Q: What surface does this minibinder cover? The target is the protein component of ribonuclease P from Shewanella amazonensis.

Target: MTSYTFTRELRLLTPAQFQAVFTNPVKASSAEITLLATPNTQEHPRVGLTVPKKQVKRAHDRNRVKRVIRESFRMHQHDLPSLDIVVLVRKGVMDLENPELHKLVDKLWRKLSRRFNG

Starting binder: PPLSPEERREQLMRLARAMERAIQNRANQPPESGPYAGKPRTPEQKAALKAELRDIAREIIMELARAQ

Computed backbone of the complex, before any changes:
Amino acid sequence: MTSYTFTRELRLLTPAQFQAVFTNPVKASSAEITLLATPNTQEHPRVGLTVPKKQVKRAHDRNRVKRVIRESFRMHQHDLPSLDIVVLVRKGVMDLENPELHKLVDKLWRKLSRRFNG
Amino acid sequence: PPLSPEERREQLMRLARAMERAIQNRANQPPESGPYAGKPRTPEQKAALKAELRDIAREIIMELARAQ
């Protein structure tokens, strides 16, 4: 049975990991969400979430947005290429209900994968 | 072992400088896609790109600082 749990191994945790993504990333974006990604040497993708207070003011809303994105990522973890991905969320995300947000993020994973043959 | 607060701050400062260097390098290269792909950026295009990337870099630094 294949696990879909969002384990610690799937997270970007260190400044060096974020630096590697930021140096020369491939971008996939919408008005509400920007993905920056670079290939890694793990045998799985990793993700780092940024939901800034200035974009999403209330903690409850930031937690909701993080939860939807993590859920989407964990369900795609075996389909995505081995990429380190930084997710930046903008205030426009607040215009999206959970199903719409989930569909948007799913579309962005696919857009990113196409750019890396995945 | 975990870094001291001073070591962590220095680590984040190094990251911030590295990101700023990457921003400068990217602004000095033509876009890779879109209507202006391959064409040198105008000063206005460089300034807009730098502002966008600096905002992203700042948010990354703030998130990492909160995560300890």
């Amino acid at each position: 049975m294949t696990s879909y749990t969002f384990t610690r191994e799937l997270r970007l945790l260190t400044p060096a990991q974020f630096q590697a993504v930021f140096t020369n990333p491939v971008k996939a974006s919408s008005a509400e969400i920007t993905l920056l990604a670079t290939p890694n040497t793990q045998e799985h993708p990793r993700v780092g979430l940024t939901v800034p207070k200035k974009q999403v003011k209330r903690a409850h809303d930031r937690n909701r947005v993080k939860r939807v994105i993590r859920e989407s990522f964990r369900m795609h973890q075996h389909d995505l290429p081995s990429l380190d991905i930084v997710v930046l969320v903008r205030k426009g995300v607040m215009d999206l209900e959970n199903p719409e947000l989930h569909k948007l993020v799913d579309k962005l994973w696919r857009k990113l994968s196409r750019r890396f043959n995945g | 072992p975990p870094l001291s607060p001073e070591e962590r701050r220095e680590q984040l400062m190094r990251l911030a400088r590295a990101m700023e260097r990457a921003i400068q390098n990217r602004a000095n290269q033509p876009p890779e896609s879109g209507p202006y792909a391959g064409k040198p950026r105008t000063p206005e295009q460089k300034a807009a790109l730098k502002a966008e990337l600096r905002d992203i870099a700042r948010e990354i630094i703030m998130e990492l600082a909160r995560a300890q």

A: Two helices of the 68-residue binder lie across a target helix and the neighbouring strands and loops, a hydrophobic surface bordered by basic side chains. All structures and binding effects here come from computation rather than measurement.

Q: Call the best design so far the template. Can binder edit Leu15Gln be regarded as beneficial?

A: No, it is predicted to be strongly detrimental. Leu15, in the first helix, rests against target Pro15 and Gln19. With glutamine, no reliable binding arrangement emerges, suggesting that a polar amide cannot replace that hydrophobic contact.

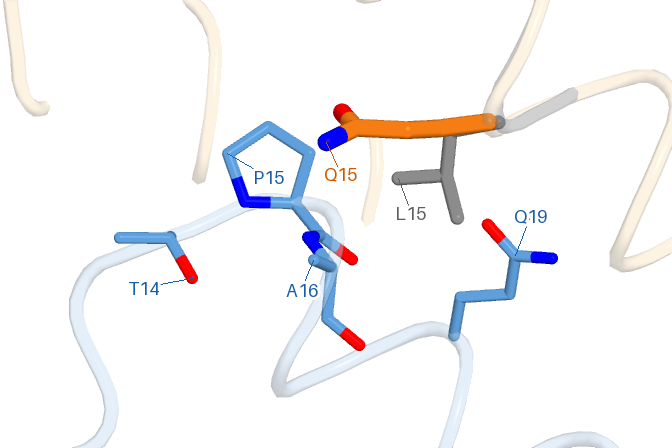
Leu15Gln overlaid on the earlier pose near target Pro15 and Gln19, with the old side chain gray, the new orange and target residues blue. Dashes in these pictures mark polar contacts in a single prediction; the text counts only contacts that most of the models share.

Q: Is binding worse or better with Gln11Phe, Met19Phe and Glu59Ile?

A: Far worse, by prediction. The original residues touch target Pro15, Phe22 and Pro52, respectively. The variant cannot be placed with confidence, so there are no new contacts to explain the loss.

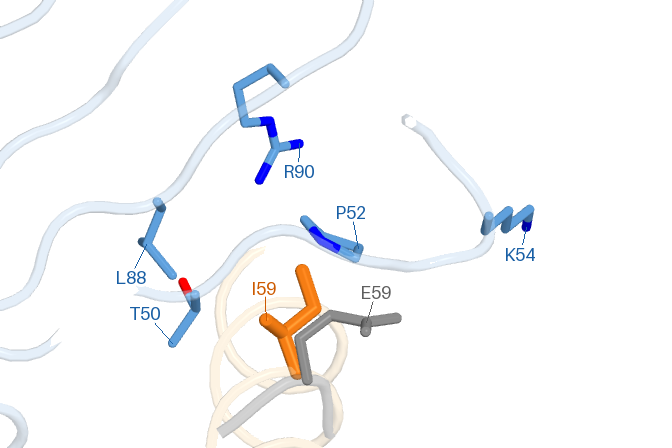
Glu59Ile near target Pro52, Lys54 and Arg90.

Q: Does Leu53Trp favour or disfavour binding?

A: It greatly favours predicted binding and enters the template. Leu53, in the second helix, only grazes target Phe22, whereas tryptophan lies against Phe22, Pro25 and Leu36, probably filling space that leucine leaves open. Binder Ala22 also meets target Phe22, and binder Arg26 hydrogen-bonds to the backbone of target Phe22 and Thr23, although binder Glu52 loses its salt bridge to target Arg90.

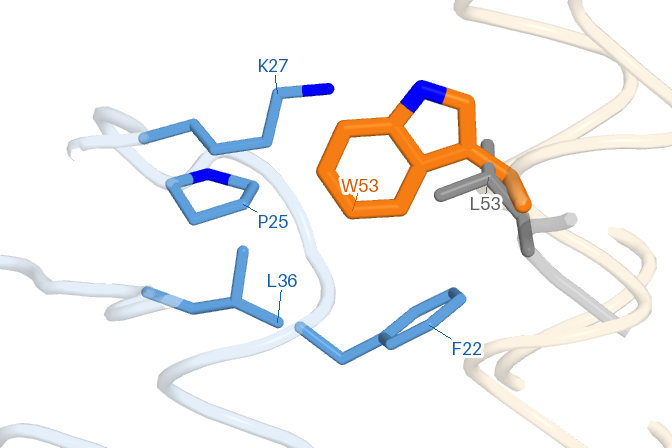
Leu53Trp beside target Phe22, Pro25 and Leu36.

Q: Is Gln11Tyr with Ile60Trp and Arg66Tyr an upgrade?

A: No, it is a large computed downgrade. In the template, Gln11 touches target Pro15, Ile60 meets target Phe18 and Phe22, and Arg66 meets target Lys53. The variant has no dependable pose. Crowding by the new rings is plausible, but no single edit can be blamed.

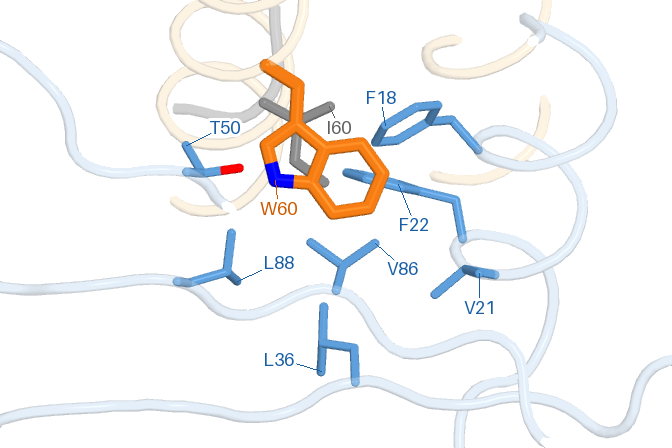
Ile60Trp among target Phe18, Phe22 and Leu88.

Q: Is the variant with Leu12Glu, Ala22Ile and Ile23Leu worse than the template?

A: Yes, far worse as modelled. The binder shifts: its positions 22 and 23 both leave target Phe22, and position 12 loses a faint contact with target Pro15. Binder Trp53 also parts from target Leu36. New contacts with target Val51 and Leu13 apparently fail to compensate.

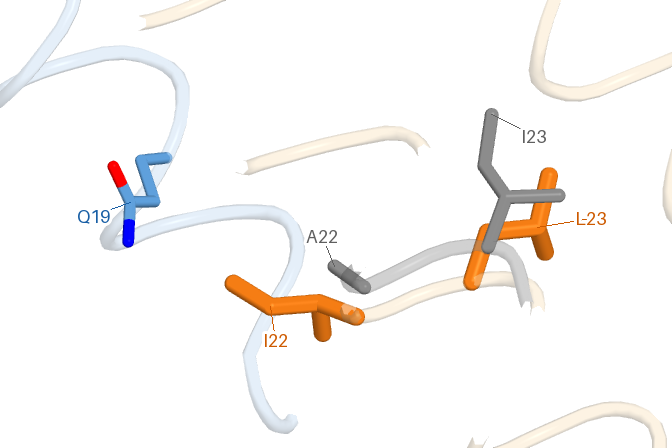
Ala22Ile and Ile23Leu near target Gln19, with the old binder overlaid on the new pose.

Q: Are Gln11Tyr, Leu15Phe and Glu63Trp beneficial together?

A: No, the predicted harm is large. Tyr11 still touches target Pro15, while Phe15 trades that proline for target Phe18. Trp63 lies against target Phe18 and Thr50, giving up glutamate's hydrogen bond to the target's Val51 backbone and salt bridge to its Lys66. Binder Arg26 loses its hydrogen bonds too.

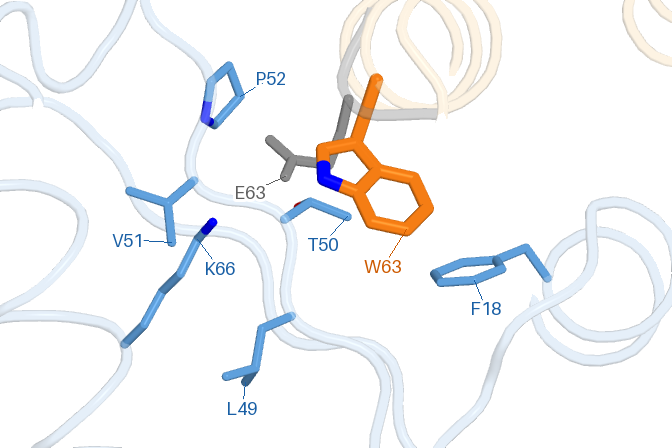
Glu63Trp near target Phe18, Thr50, Val51 and Lys66.

Q: Is binding worse or better with Leu15Tyr, Trp53Phe and Glu63Leu?

A: It is expected to be worse. Phe53 keeps tryptophan's partners, and Tyr15 adds target Ala16. However, Leu63 exchanges glutamate's polar interactions for contact with target Phe18, and binder Arg26 moves its hydrogen bonding to the backbone of target Pro25. The lost polar contacts may contribute.

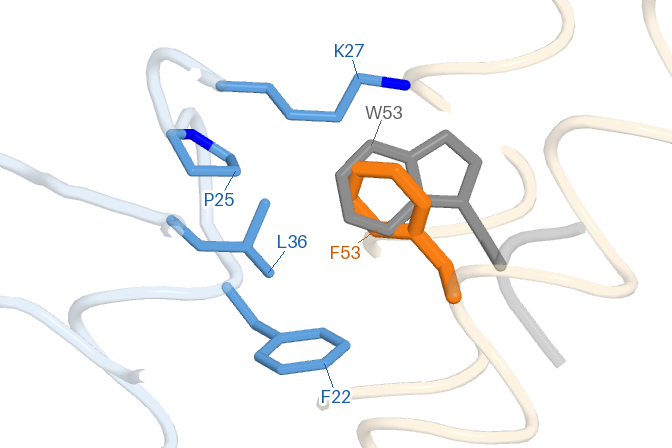
Trp53Phe beside target Phe22, Pro25 and Leu36.

Q: Comment on whether Ala22Glu favours binding.

A: It disfavours predicted binding. Glutamate keeps alanine's contact with target Phe22 and adds Thr23, but binder Ala18, Ile60 and Glu63 lose their links to target Gln19, Phe22 and Lys66, respectively. A longer, charged side chain beside that aromatic ring probably disturbs how the helices sit.

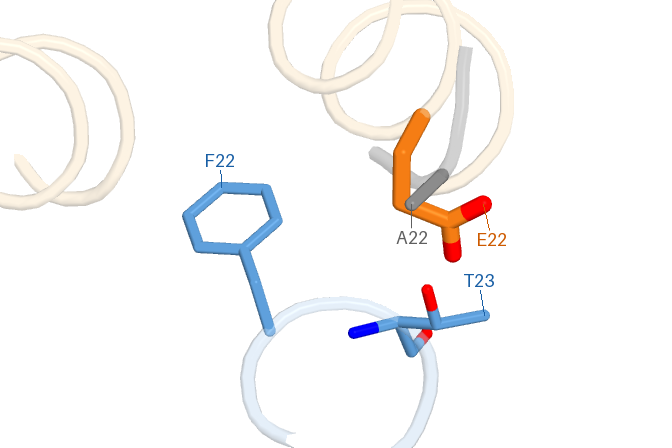
Ala22Glu beside target Phe22 and Thr23.

Q: Do Met19Gln, Arg26Pro and Leu64Arg make an upgrade?

A: No, a steep predicted downgrade, with the binder in a different pose. Gln19 leaves target Phe22 and hydrogen-bonds to Asn24, while binder Arg64 bonds to the backbone of target Leu13. Pro26 loses arginine's hydrogen bonds and, lacking a backbone NH, may also distort the first helix.

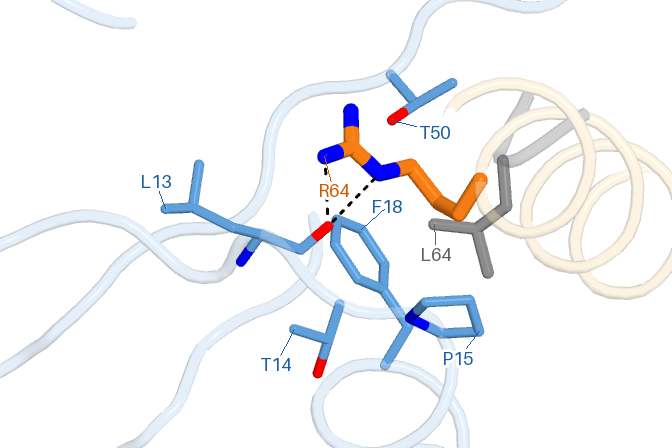
Leu64Arg near target Leu13, Pro15 and Phe18.

Q: Does the variant with Arg26Ile, Glu63Val and Leu64Phe bind worse?

A: No, it is predicted to bind better, and all three edits join the template. Phe64 keeps leucine's contacts with target Pro15 and Phe18 and extends to Leu13 and Thr14. Ile26 replaces hydrogen bonding with packing against target Lys27, while Val63 merely brushes target Thr50. The binder shifts, its Trp53 leaving target Phe22 and its loop residue Glu32 pairing with target Lys27. Broader packing may outweigh the lost hydrogen bonds, though the step isolates no edit.

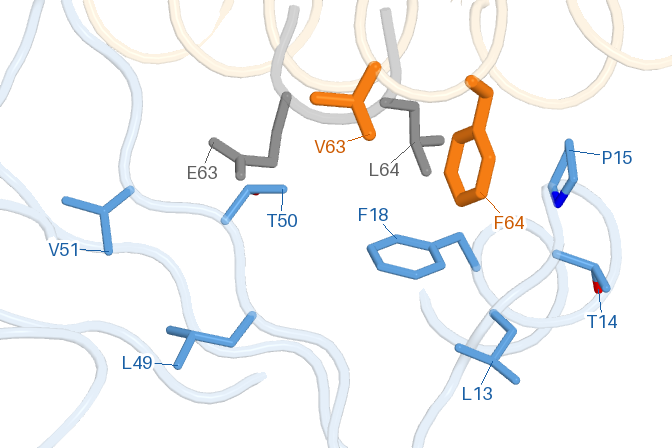
Leu64Phe and Glu63Val near target Leu13, Pro15, Phe18 and Thr50.

Q: Can Arg14Tyr, Leu15Arg and Ile56Val be considered beneficial?

A: No, they are computed to be highly detrimental. Tyr14 makes no lasting contact, and Val56 swaps target Gln55 for Leu88. Arg15 hydrogen-bonds to target Gln19 but loses leucine's contact with Phe18. A charge may be costly on this hydrophobic patch.

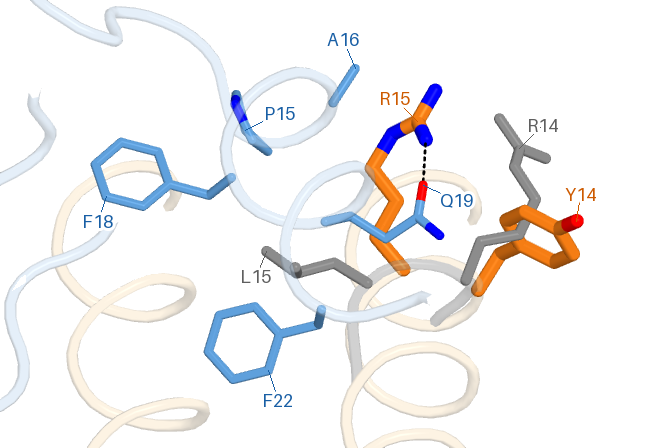
Leu15Arg and Arg14Tyr near target Pro15, Phe18 and Gln19.

Q: Is binding worse or better with Asn25Gln, Trp53Leu and Val63Glu?

A: Better, by prediction, so this becomes the template. The restored Glu63 hydrogen-bonds to target Thr50, and Gln25 just reaches target Lys27. Leu53 only skims target Leu88, where tryptophan rests against both Thr34 and Leu88. Having already left target Phe22, the large ring may be dispensable in this pose.

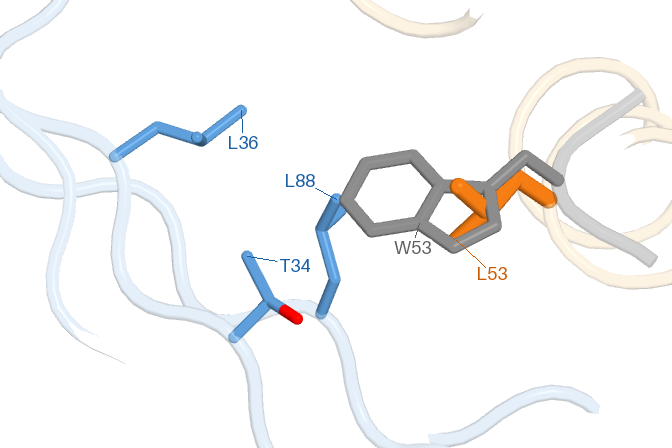
Trp53Leu near target Thr34, Leu36 and Leu88.

Q: Do Ile26Tyr, Glu52Asp and Ile60Trp favour or disfavour binding?

A: They strongly disfavour modelled binding. Tyr26 leaves target Leu36 and hydrogen-bonds to Thr34, and binder Asp52 keeps a salt bridge to target Arg90 but loses the bond to Lys91's backbone. Binder Trp60 adds target Leu49 and Val86. Given these gains, the contacts do not readily explain so large a drop.

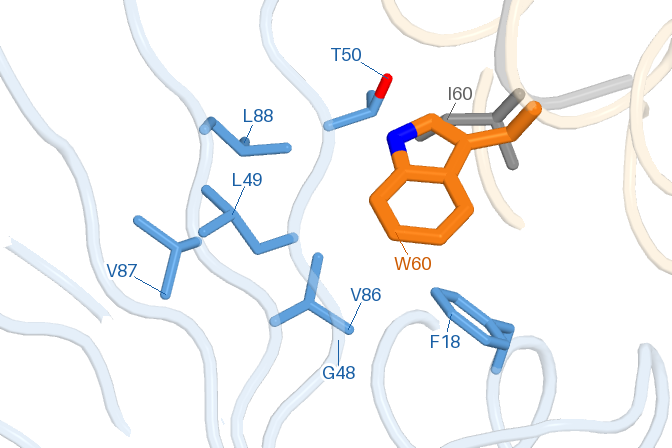
Ile60Trp among target Phe18, Leu49, Thr50 and Val86.

Q: Is Leu53Glu an upgrade?

A: No, it is a predicted downgrade. In place of leucine's light touch on target Leu88, glutamate forms a salt bridge with target Arg90, but binder Glu52 loses its own. The neighbouring acids seem to compete for one partner.

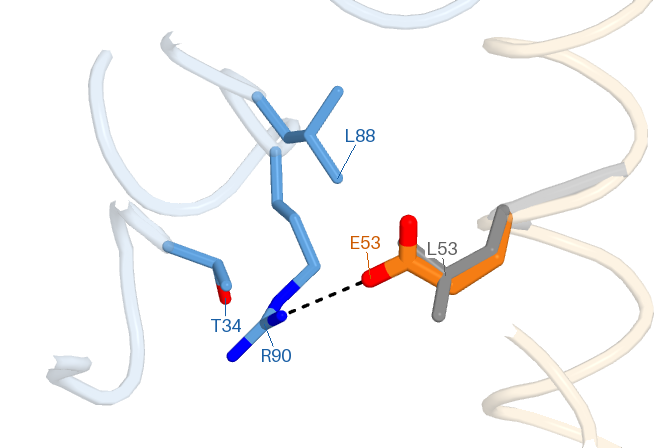
Leu53Glu near target Thr34, Leu88 and Arg90.

Q: Is the variant with Leu15Ile, Glu32Thr and Phe64Val worse than the template?

A: Yes, predicted binding is much worse. Ile15 loses target Phe18 and Phe22, and the smaller Val64 loses target Leu13 and Thr14. Thr32 preserves the hydrogen bonds to target Ser29 but, being neutral, forfeits the salt bridges to target Lys111 and Arg115. Any of these losses could matter.

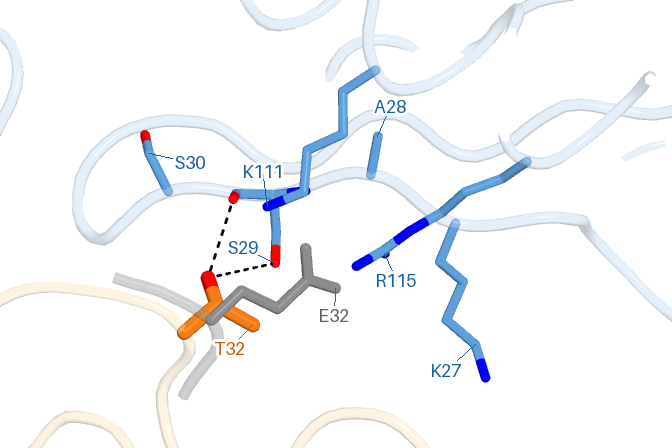
Glu32Thr near target Ser29, Lys111 and Arg115.

Q: Are Met13Leu, Ile26Leu and Glu59Asp beneficial?

A: No, their computed effect is inconsequential, and the template stays. Position 13 has no stable target contact either way, and Leu26 adds target Thr34. Asp59 gives up packing against target Pro52 and Lys53 but retains the hydrogen bond to the latter's backbone. Each edit conserves side-chain character, which may explain the tolerance.

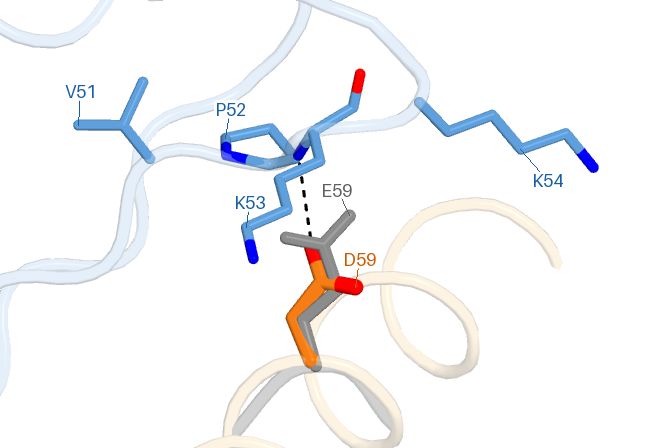
Glu59Asp beside target Pro52 and Lys53.

Q: Which design is best overall?

A: The one carrying Asn25Gln, Arg26Ile and Leu64Phe, with positions 53 and 63 back at their starting residues. It has a confidently modelled interface and is predicted to bind far better than the start.

Final binder: PPLSPEERREQLMRLARAMERAIQQIANQPPESGPYAGKPRTPEQKAALKAELRDIAREIIMEFARAQ

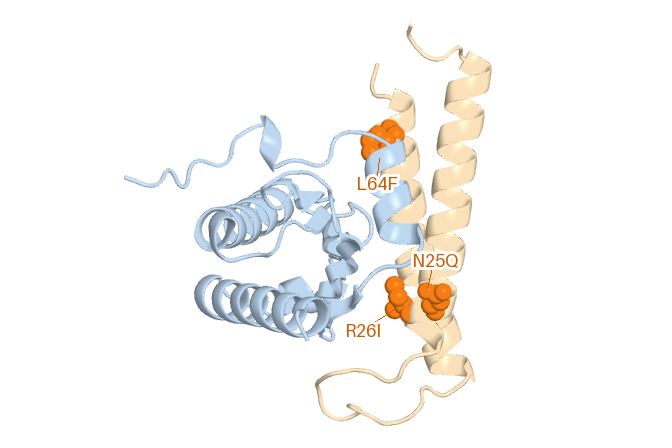
The final complex, with the target pale blue, the binder pale orange and side chains that differ from the start as orange spheres.

Q: What does this target want from a binder?

A: The predictions favour close hydrophobic cover of target Pro15, Phe18 and Phe22, supplied by binder Leu15, Met19, a small Ala22, Ile60 and an aromatic Phe64. Isoleucine or leucine at binder position 26 extends that cover to target Lys27 and Leu36.

Around this patch they favour acidic binder residues: Glu32 facing target Lys111 and Arg115, Glu52 facing target Arg90, and Asp55 facing target Lys54, with Glu59 and Glu63 providing hydrogen bonds.

Single edits argue against glutamine at binder position 15 and glutamate at 22 or 53. Tryptophan at 60 and the other replacements of Leu15 also look unfavourable, though only in combined edits. Extra bulk seems useful where the pose leaves room for it, and additional contacts alone do not ensure better predicted binding.